Target, the HPr-like protein Crh: MVQQKVEVRLKTGLQARPAALFVQEANRFTSDVFLEKDGKKVNAKSIMGLMSLAVSTGTEVTLIAQGEDEQEALEKLAAYVQEEV

Starting binder, a nanobody (VHH) of 122 residues: EVQLVESGGGVVQPGGSLRLSCAASGFTISELWNYWYRQAAGIERELIASINNDGKIEYVDSVKGRFTISRDNSENTMYLQMNSLRAEDTGLYYCASADVSDNPLGDDGEYWGQGTLVTVSS

Backbone model:
Amino acid sequence: MVQQKVEVRLKTGLQARPAALFVQEANRFTSDVFLEKDGKKVNAKSIMGLMSLAVSTGTEVTLIAQGEDEQEALEKLAAYVQEEV
Amino acid sequence: EVQLVESGGGVVQPGGSLRLSCAASGFTISELWNYWYRQAAGIERELIASINNDGKIEYVDSVKGRFTISRDNSENTMYLQMNSLRAEDTGLYYCASADVSDNPLGDDGEYWGQGTLVTVSS
Repeated sequence: MVQQKVEVRLKTGLQARPAALFVQEANRFTSDVFLEKDGKKVNAKSIMGLMSLAVSTGTEVTLIAQGEDEQEALEKLAAYVQEEV
Repeated sequence: EVQLVESGGGVVQPGGSLRLSCAASGFTISELWNYWYRQAAGIERELIASINNDGKIEYVDSVKGRFTISRDNSENTMYLQMNSLRAEDTGLYYCASADVSDNPLGDDGEYWGQGTLVTVSS
């Protein structure tokens, strides 16, 4: 298991299209992937789970990955949310 | 021109049913991620149902077993069948679509309808 705190820099946060892109990328990895905010942890491979966190730009979240490709998953997804788009 | 148009909202008694439609033009609805959101007064917009481009369907817990998302590719239309309606289901219902391809149509690859009002009251 690996984890990293990241600041979400996506201009609209994780909603609609940015969220769909995130979930699509997360599903390319075999590891389990989670996001945690304020003690609430959700499955990052689920669009409904992801949207339930209501993550806005500038929010700090913890990205968690556990599995065979956990480090690659963490690095790719952390880079995605910290990229200003 | 890319456009989403909702219809089917109205006033209904508790326990009643409504079927919302989201007609798409300018793109093929089954190729995108598709969403139903709702917004009650004083609350942020909430995702309640989704169907992605692979056909995977998800619902928020509060509507599971009562609402059903579907789409009809021959009509290029997405639907939300709402059964066993409750007062807390009152709100403005939006459809939205996200184009996750490398070259989305339109500016942002994200499309929203203007909303259709659902009122559940005695």

The site on Crh comprised a helix bearing Arg17, Ala20, Leu21, Val23 and Gln24, another helical stretch bearing Ile47, Met48 and Met51, and the adjoining loop residues Ala16 and Ser46. The nanobody's CDR3 lay against the Arg17 helix, while Trp33 of CDR1 reached both helical stretches and Tyr35 hydrogen-bonded to the backbone of target Ala16. Binder Glu58 in CDR2 and Leu47 in the framework covered the region around target Met48. Numbering is sequential along each chain and follows no antibody scheme.

Nothing was measured experimentally; all structures and effects on binding were predicted by computation. Each candidate was made from the parent sequence, meaning the best design so far, and replaced it only by outperforming it.

## Candidate 1: S50V and A98Y

Binder Ser50 in CDR2 only grazed target Ile47 and Met48, while Ala98 in CDR3 rested against target Arg17. With both enlarged, the candidate underperformed the parent sequence in silico. Val50 met target Ile47 and Tyr98 covered target Ala16 and Arg17, but binder Tyr35 and Glu110 lost their hold on Ala16. The new ring may have crowded out these neighbours, although neither substitution was tested alone.

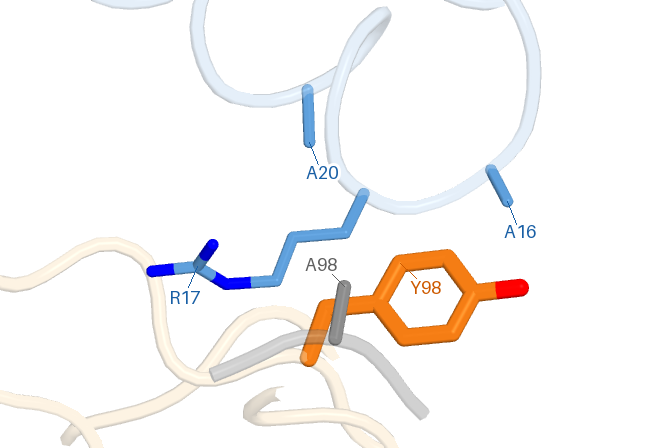
A98Y beside target Ala16, Arg17 and Ala20, with the old side chain in gray, the new one in orange and target residues in blue. In every panel, a dashed line is a polar contact in that particular model; only those that persist from model to model count as bonds in the text.

## Candidate 2: V100Y

Val100 in CDR3 sat against target Ala20, Leu21 and Gln24. Tyrosine in its place made the nanobody less likely to bind, by the model. Tyr100 contacted target Arg17 and Ala20 but left Leu21 and Gln24, and binder Tyr35 again parted from target Ala16. New backbone hydrogen bonds to Arg17 did not compensate, which suggested that this helix face suited a compact side chain.

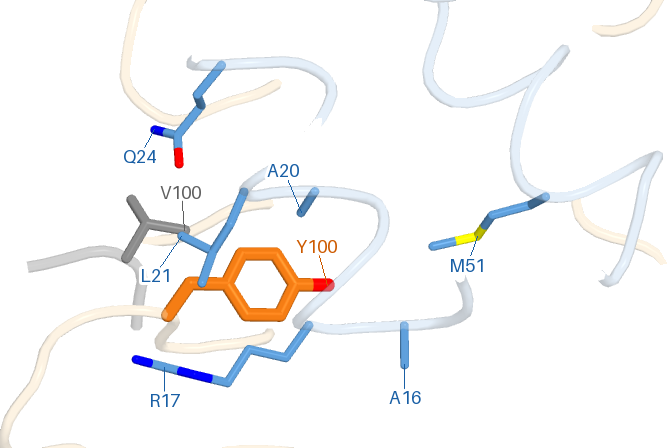
V100Y with target Ala16, Arg17, Ala20, Leu21, Gln24 and Met51.

## Candidate 3: N103F

Asn103 in CDR3, which had no steady contact with the target, became phenylalanine. The candidate performed about as well as the parent sequence in silico and was not retained. Binder Tyr35 gained contact with target Ile47, but the new ring found no lasting partner, probably explaining the lack of effect.

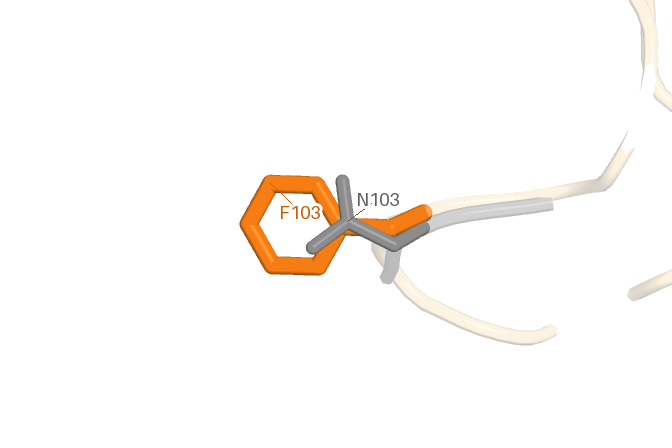
N103F, with no target residue near enough to be drawn.

## Candidate 4: Y59A, D99E and G109L

Tyr59 in CDR2 lightly touched target Met48. In CDR3, Asp99 hydrogen-bonded through its backbone to target Arg17, which Gly109 only brushed. Replacing all three left the candidate far less likely to bind, by the model. It could not be placed reliably on Crh, so no new contacts could be read and no single substitution blamed.

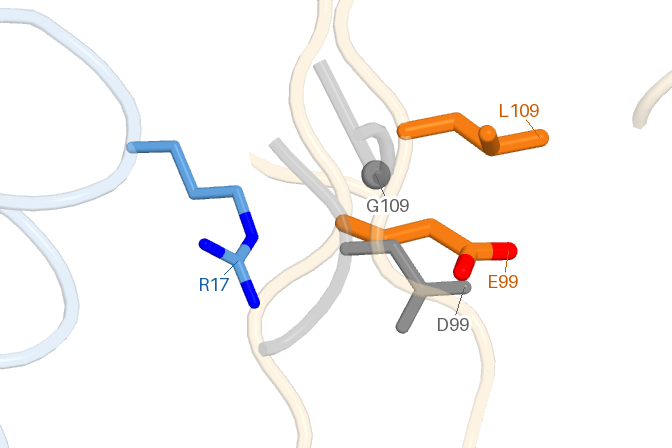
D99E and G109L near target Arg17.

## Candidate 5: P104S, G106S and D107G

These substitutions fell in a stretch of CDR3 where Pro104 skimmed target Arg17 and neither Gly106 nor Asp107 made a steady contact. The candidate outperformed the parent sequence in silico and took its place.

The backbones of Ser104 and Gly107 now hydrogen-bonded to target Arg17, and binder Asp102 formed a salt bridge with it. Binder Asn103 and the backbone of Val100 bonded to target Gln24, while Ser106 stayed unengaged. Removing a proline and moving a glycine plausibly let the loop turn its carbonyl oxygens toward the arginine's positive charge, though the credit belonged to the set as a whole.

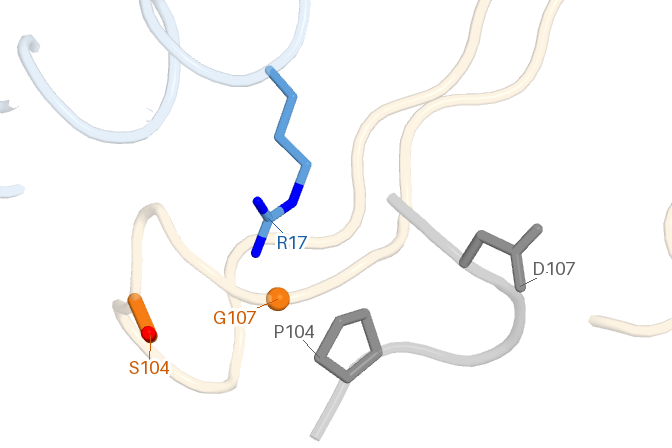
P104S and D107G around target Arg17, with the old binder laid onto the new pose.

## Candidate 6: G107W

Binder Gly107, whose backbone bonded to target Arg17, was exchanged for tryptophan. By the model, binding was about as likely as before, and glycine stayed. Trp107 kept the bond and leaned on the arginine, while binder Asp102 traded its salt bridge for a backbone hydrogen bond and Val100 lost its bond to target Gln24. Gains and losses may have cancelled.

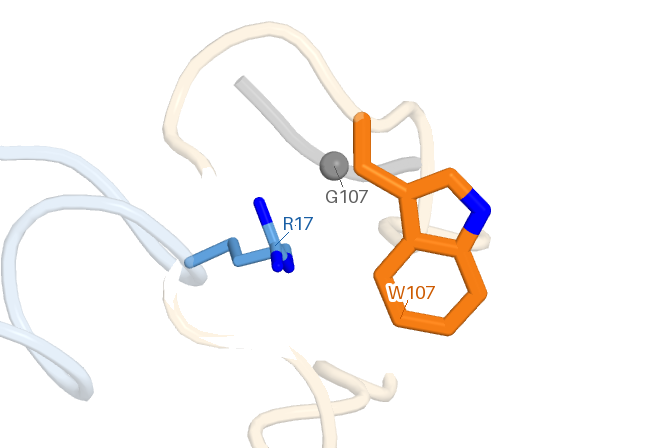
G107W beside target Arg17.

## Candidate 7: A98G

This substitution removed the methyl group of binder Ala98, a residue lying against target Arg17. The candidate underperformed the parent sequence by a wide margin in silico. Gly98 scarcely reached the arginine. The methyl group had probably filled a small space there, and glycine may also have loosened the base of CDR3.

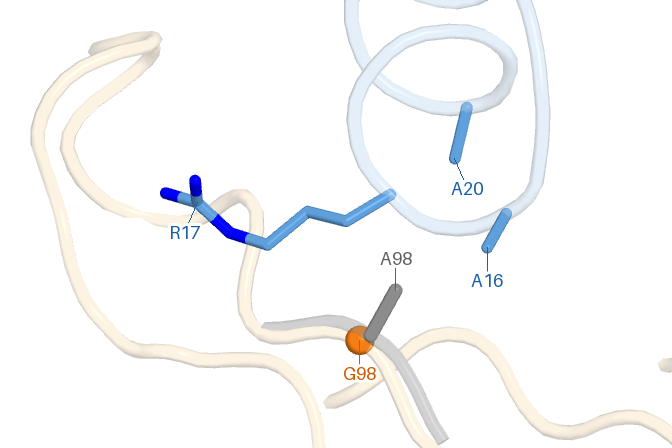
A98G with target Ala16, Arg17 and Ala20.

## Candidate 8: E58K and D99A

Binder Glu58 hydrogen-bonded to target Ser46 and the Ile47 backbone and lay against Ser46 and Met48; binder Asp99 offered its backbone to target Arg17. With lysine and alanine in their places, binding became much less likely, by the model. No dependable arrangement of the complex emerged. Lysine cannot accept hydrogen bonds as a carboxylate does, which was a plausible cause, but D99A could also have contributed.

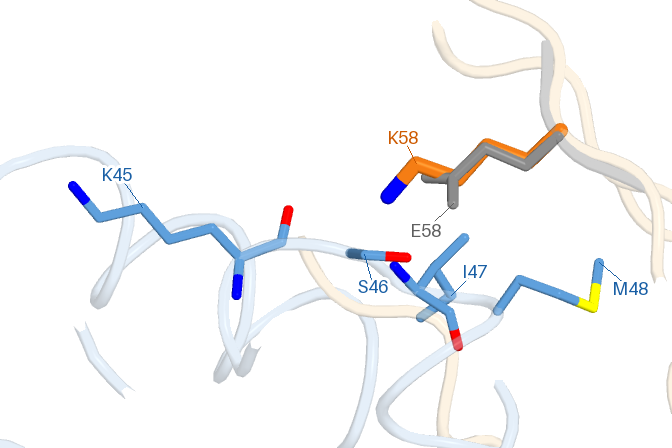
E58K near target Lys45, Ser46, Ile47 and Met48, with the variant laid onto the earlier design's pose.

## Candidate 9: E58N

Here binder Glu58, the hydrogen-bond partner of target Ser46 and Ile47, was changed alone to the shorter, neutral asparagine. In silico, the candidate greatly underperformed the parent sequence. Asn58 retained only the contact with target Met48. Glutamate's reach and negative charge apparently suited the start of this target helix, where a serine hydroxyl and a backbone amide could donate hydrogen bonds.

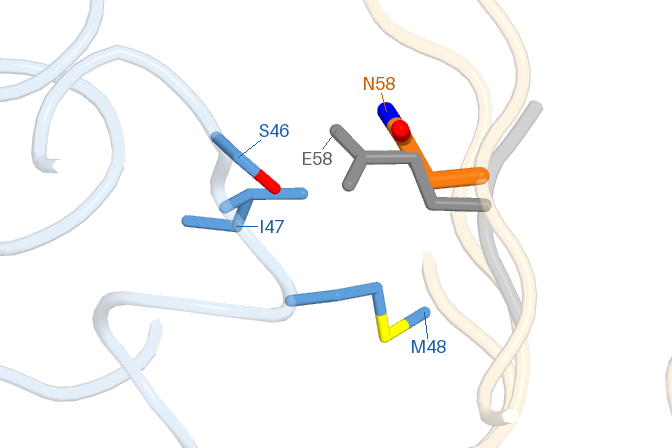
E58N with target Ser46, Ile47 and Met48.

## Candidate 10: E110A

Glu110, late in CDR3, lay against target Ala16 and Arg17 and bonded to the arginine's backbone. Trimming it to alanine gave a candidate that the model found less likely to bind. Ala110 only grazed Ala16, and the bonds from binder Asn103 to target Gln24 and from binder Gly107 to target Arg17 also disappeared. The glutamate thus seemed both to grip the target and to steady the loop.

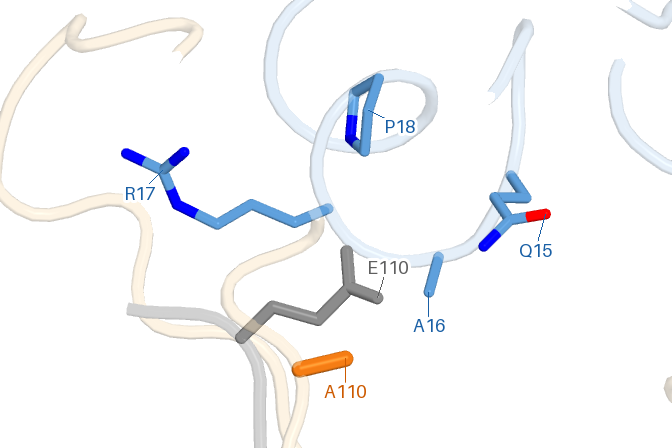
E110A with target Gln15, Ala16, Arg17 and Pro18.

## Candidate 11: Y59G

Binder Tyr59, in marginal contact with target Met48, was reduced to glycine. The parent sequence outperformed this candidate in silico. Gly59 kept the marginal contact and binder Glu58 even gained one with target Ile47, so the interface did not explain the result. The tyrosine may have supported the nanobody's own fold.

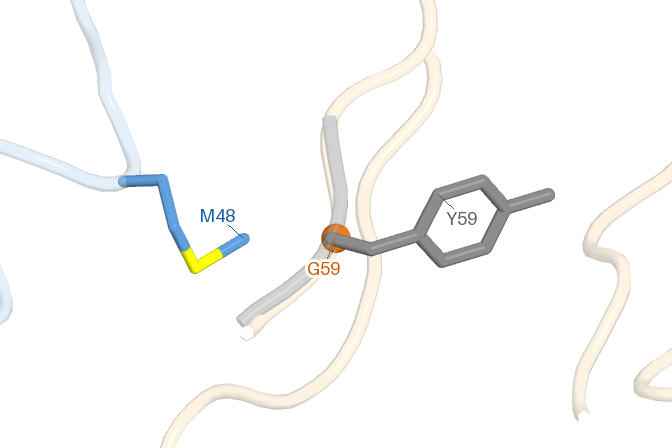
Y59G near target Met48.

## Candidate 12: V100Y and L105F

Aromatic rings replaced two aliphatic side chains in CDR3. Val100 had contacted target Ala20, Leu21 and Gln24, and Leu105 had occupied a largely hydrophobic target patch of Leu10, Pro18, Leu21, Tyr80, Glu83 and Val85. The candidate underperformed in silico.

Phe105 kept most of that patch. Tyr100 shifted from target Gln24 toward Arg17, which binder Ala98 no longer contacted, and binder Tyr35 lost target Ala16. Despite new hydrogen bonds elsewhere, the resemblance to candidate 2 pointed to the tyrosine as a likely cause.

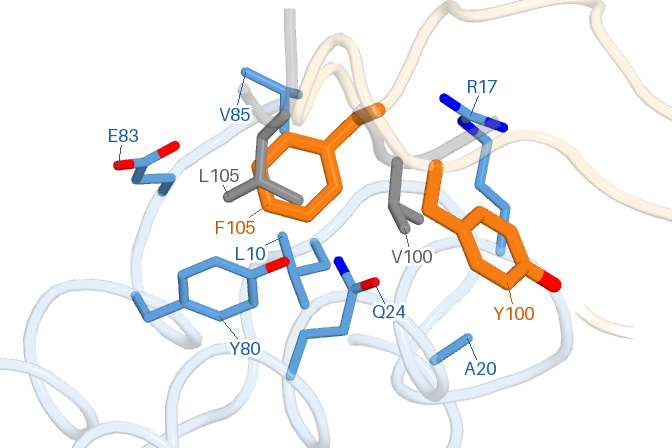
L105F and V100Y with target Leu10, Arg17, Ala20, Gln24, Tyr80, Glu83 and Val85.

## Candidate 13: N103L, S104I and G109L

In CDR3, Asn103 bonded to target Gln24, the Ser104 backbone bonded to target Arg17, and Gly109 lay at the arginine's edge. Making all three hydrophobic left the nanobody far less likely to bind, by the model, and no trustworthy pose was found. The branched side chains may have disturbed the loop's shape. Candidate 4 had also contained G109L, but neither case isolated it.

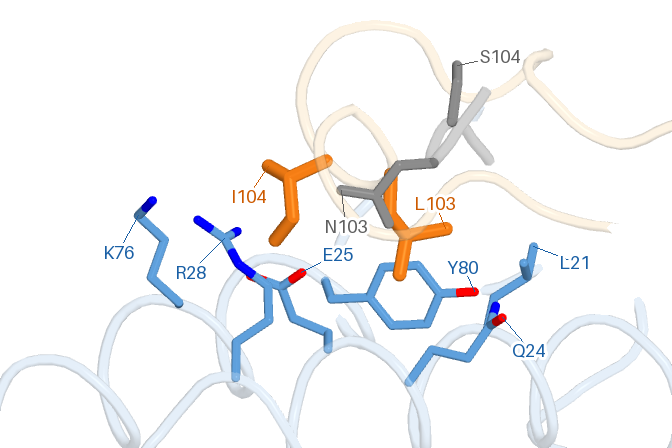
N103L and S104I with target Leu21, Gln24, Glu25, Arg28, Lys76 and Tyr80.

## Candidate 14: A98V and N103F

Binder Ala98, against target Arg17, became valine, and binder Asn103, bonded to target Gln24, became phenylalanine. This pair outperformed the parent sequence in silico, and both substitutions were carried forward.

Val98 touched target Ala16 and Arg17, while Phe103 settled among target Leu21, Glu25, Lys76 and Tyr80, whose nonpolar portions could shelter a ring. That burial apparently outweighed the loss of binder Asp102's salt bridge and of binder Leu105's contacts with target Leu10 and Glu83. N103F had made little difference in candidate 3, so the ring may have needed the remodelled loop, or Val98 may have supplied the gain.

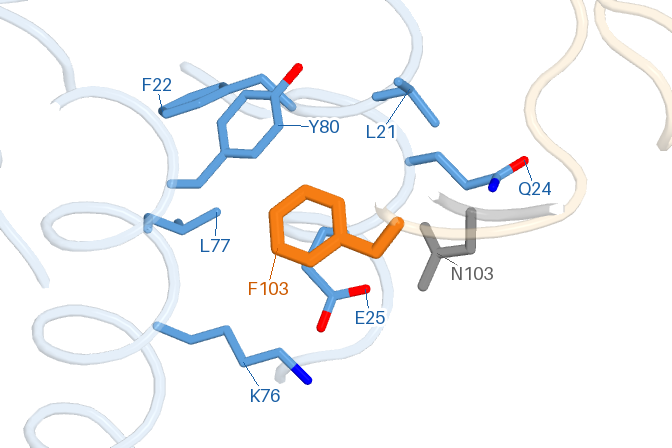
N103F among target Leu21, Phe22, Gln24, Glu25, Lys76, Leu77 and Tyr80.

## Candidate 15: W33V and F103A

Two binder rings were removed: Trp33, which spanned target Ala20, Val23 and Ile47, and Phe103, which met target Leu21, Glu25, Lys76 and Tyr80. The model rated the result less likely to bind. Val33 made no steady contact, and Ala103 only just reached Leu21. Lost hydrophobic burial was the probable cost, though its division between the positions was unknown.

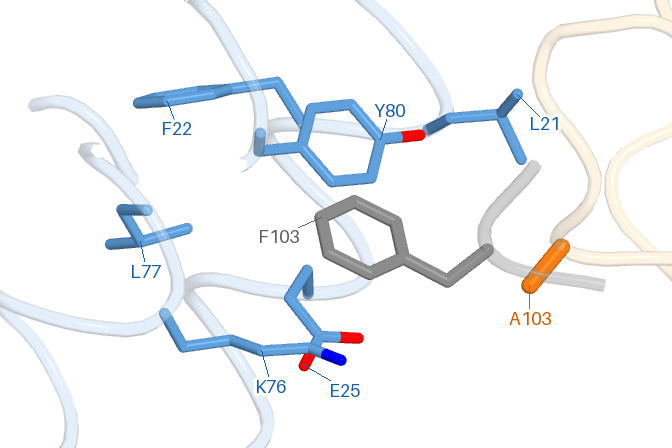
F103A with target Leu21, Phe22, Glu25, Lys76, Leu77 and Tyr80.

## Candidate 16: F103L, S104T and G109F

Binder Phe103 lay in the target patch around Leu21 and Tyr80, while Ser104 bonded through its backbone to target Arg17 and Gly109 skirted it. The triple substitution underperformed the parent sequence in silico. Thr104 preserved the bond and Phe109 leaned on the arginine, but Leu103 made only glancing contacts, and binder Leu105 slipped off target Pro18 and Leu21. Poorer coverage around Leu21 may have outweighed the additions.

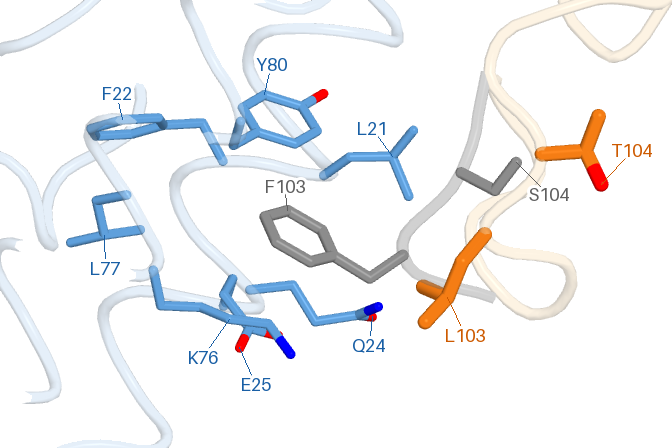
F103L and S104T with target residues including Leu21, Gln24, Glu25, Lys76 and Tyr80.

## Candidate 17: V100L and L105I

Binder Val100 contacted target Ala20, Leu21 and Gln24, and binder Leu105 contacted target Pro18, Leu21, Tyr80 and Val85. Each was exchanged for another aliphatic residue. Binding became far less likely, by the model.

Leu100 kept the same neighbours but lost the backbone bond to target Gln24. Ile105 gained a backbone bond to target Arg17 but moved from Pro18 and Leu21 toward Leu10 and Glu83, while binder Phe103 lost target Leu21 and Glu25. These binder side chains seemed to fit as a unit, in which shape mattered as well as hydrophobicity.

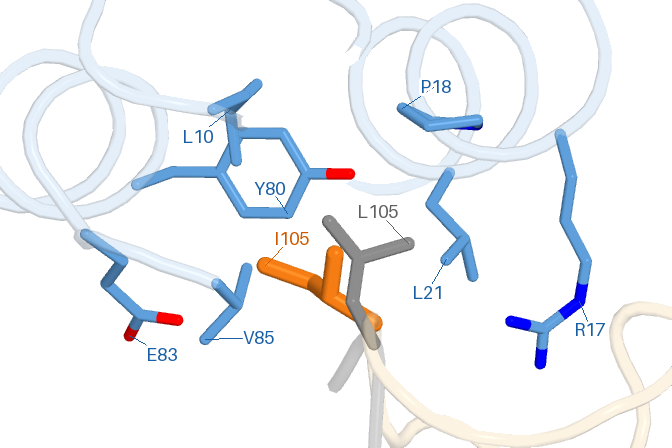
L105I with target Leu10, Arg17, Pro18, Leu21, Tyr80, Glu83 and Val85.

## Candidate 18: N53T

Asn53 in CDR2, which lightly touched target Gln24, became threonine. In silico the candidate outperformed the parent sequence, which it then replaced. Thr53 touched Gln24 just as lightly, so the contacts offered no explanation for the gain.

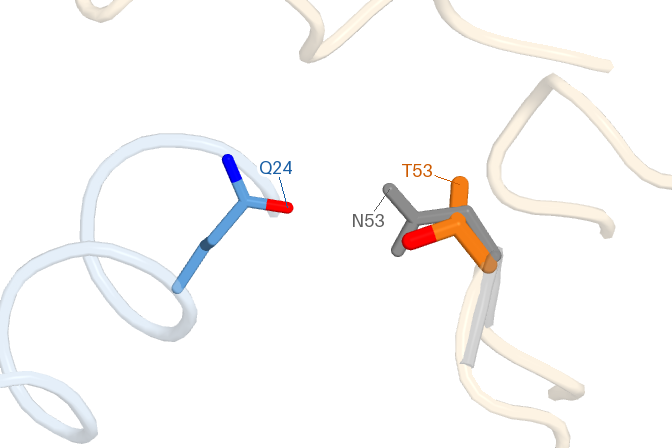
N53T near target Gln24.

## Candidate 19: V100L and F103W

Two CDR3 residues were enlarged: Val100, on target Ala20, Leu21 and Gln24, and Phe103, on target Leu21, Glu25, Lys76 and Tyr80. The candidate underperformed heavily in silico. Leu100 again lacked the backbone bond to target Gln24, Trp103 missed target Lys76, and binder Trp33, Glu58 and Leu105 each lost some packing. Extra bulk probably upset a close fit, although V100L was never tested alone.

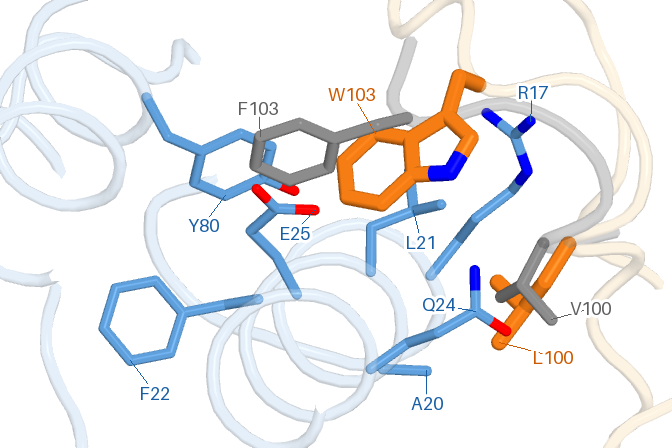
V100L and F103W with target Arg17, Ala20, Leu21, Phe22, Gln24, Glu25 and Tyr80.

## The resulting design

Candidate 18 was the best overall and, by the model, far more likely to bind than the starting nanobody. It carried N53T, A98V, N103F, P104S, G106S and D107G.

Final sequence: EVQLVESGGGVVQPGGSLRLSCAASGFTISELWNYWYRQAAGIERELIASINTDGKIEYVDSVKGRFTISRDNSENTMYLQMNSLRAEDTGLYYCASVDVSDFSLSGDGEYWGQGTLVTVSS

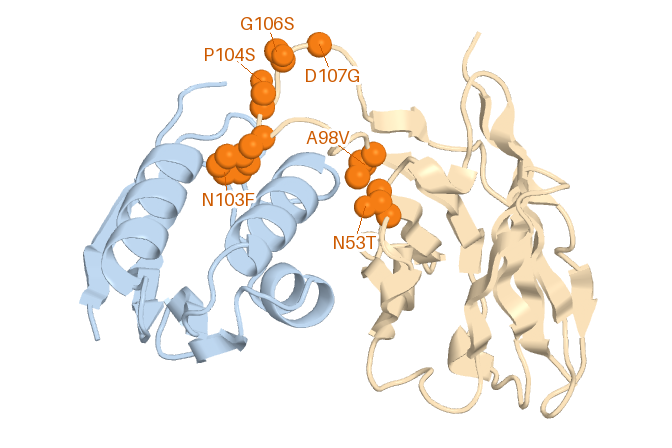
The whole final complex, with the target in pale blue, the binder in pale orange and side chains that differ from the start as orange spheres.

The predictions favored a CDR3 that surrounded target Arg17, with backbone hydrogen bonds from binder positions 99, 104 and 107, a small nonpolar side chain at 98, and Glu110 bonded to the arginine's backbone. Around target Leu21, they favored a closely fitted hydrophobic group on the binder: compact valine at 100, phenylalanine at 103 and leucine at 105. Across the rest of the site, they favored binder Glu58 as the partner of target Ser46 and Ile47, with aromatic Trp33 and Tyr35 bridging the two target segments and binder Leu47 against the target methionines. Threonine was preferred at binder position 53, for no evident structural reason.

In the binder, the predictions disfavored glycine at 59 or 98, tyrosine at 100, and loss of the glutamate at 58 or 110. Leucine at 100 or 109 was also suspect, though seen only alongside other substitutions. Added bulk was favored only where it left most of the surrounding hydrogen bonds and packing in place.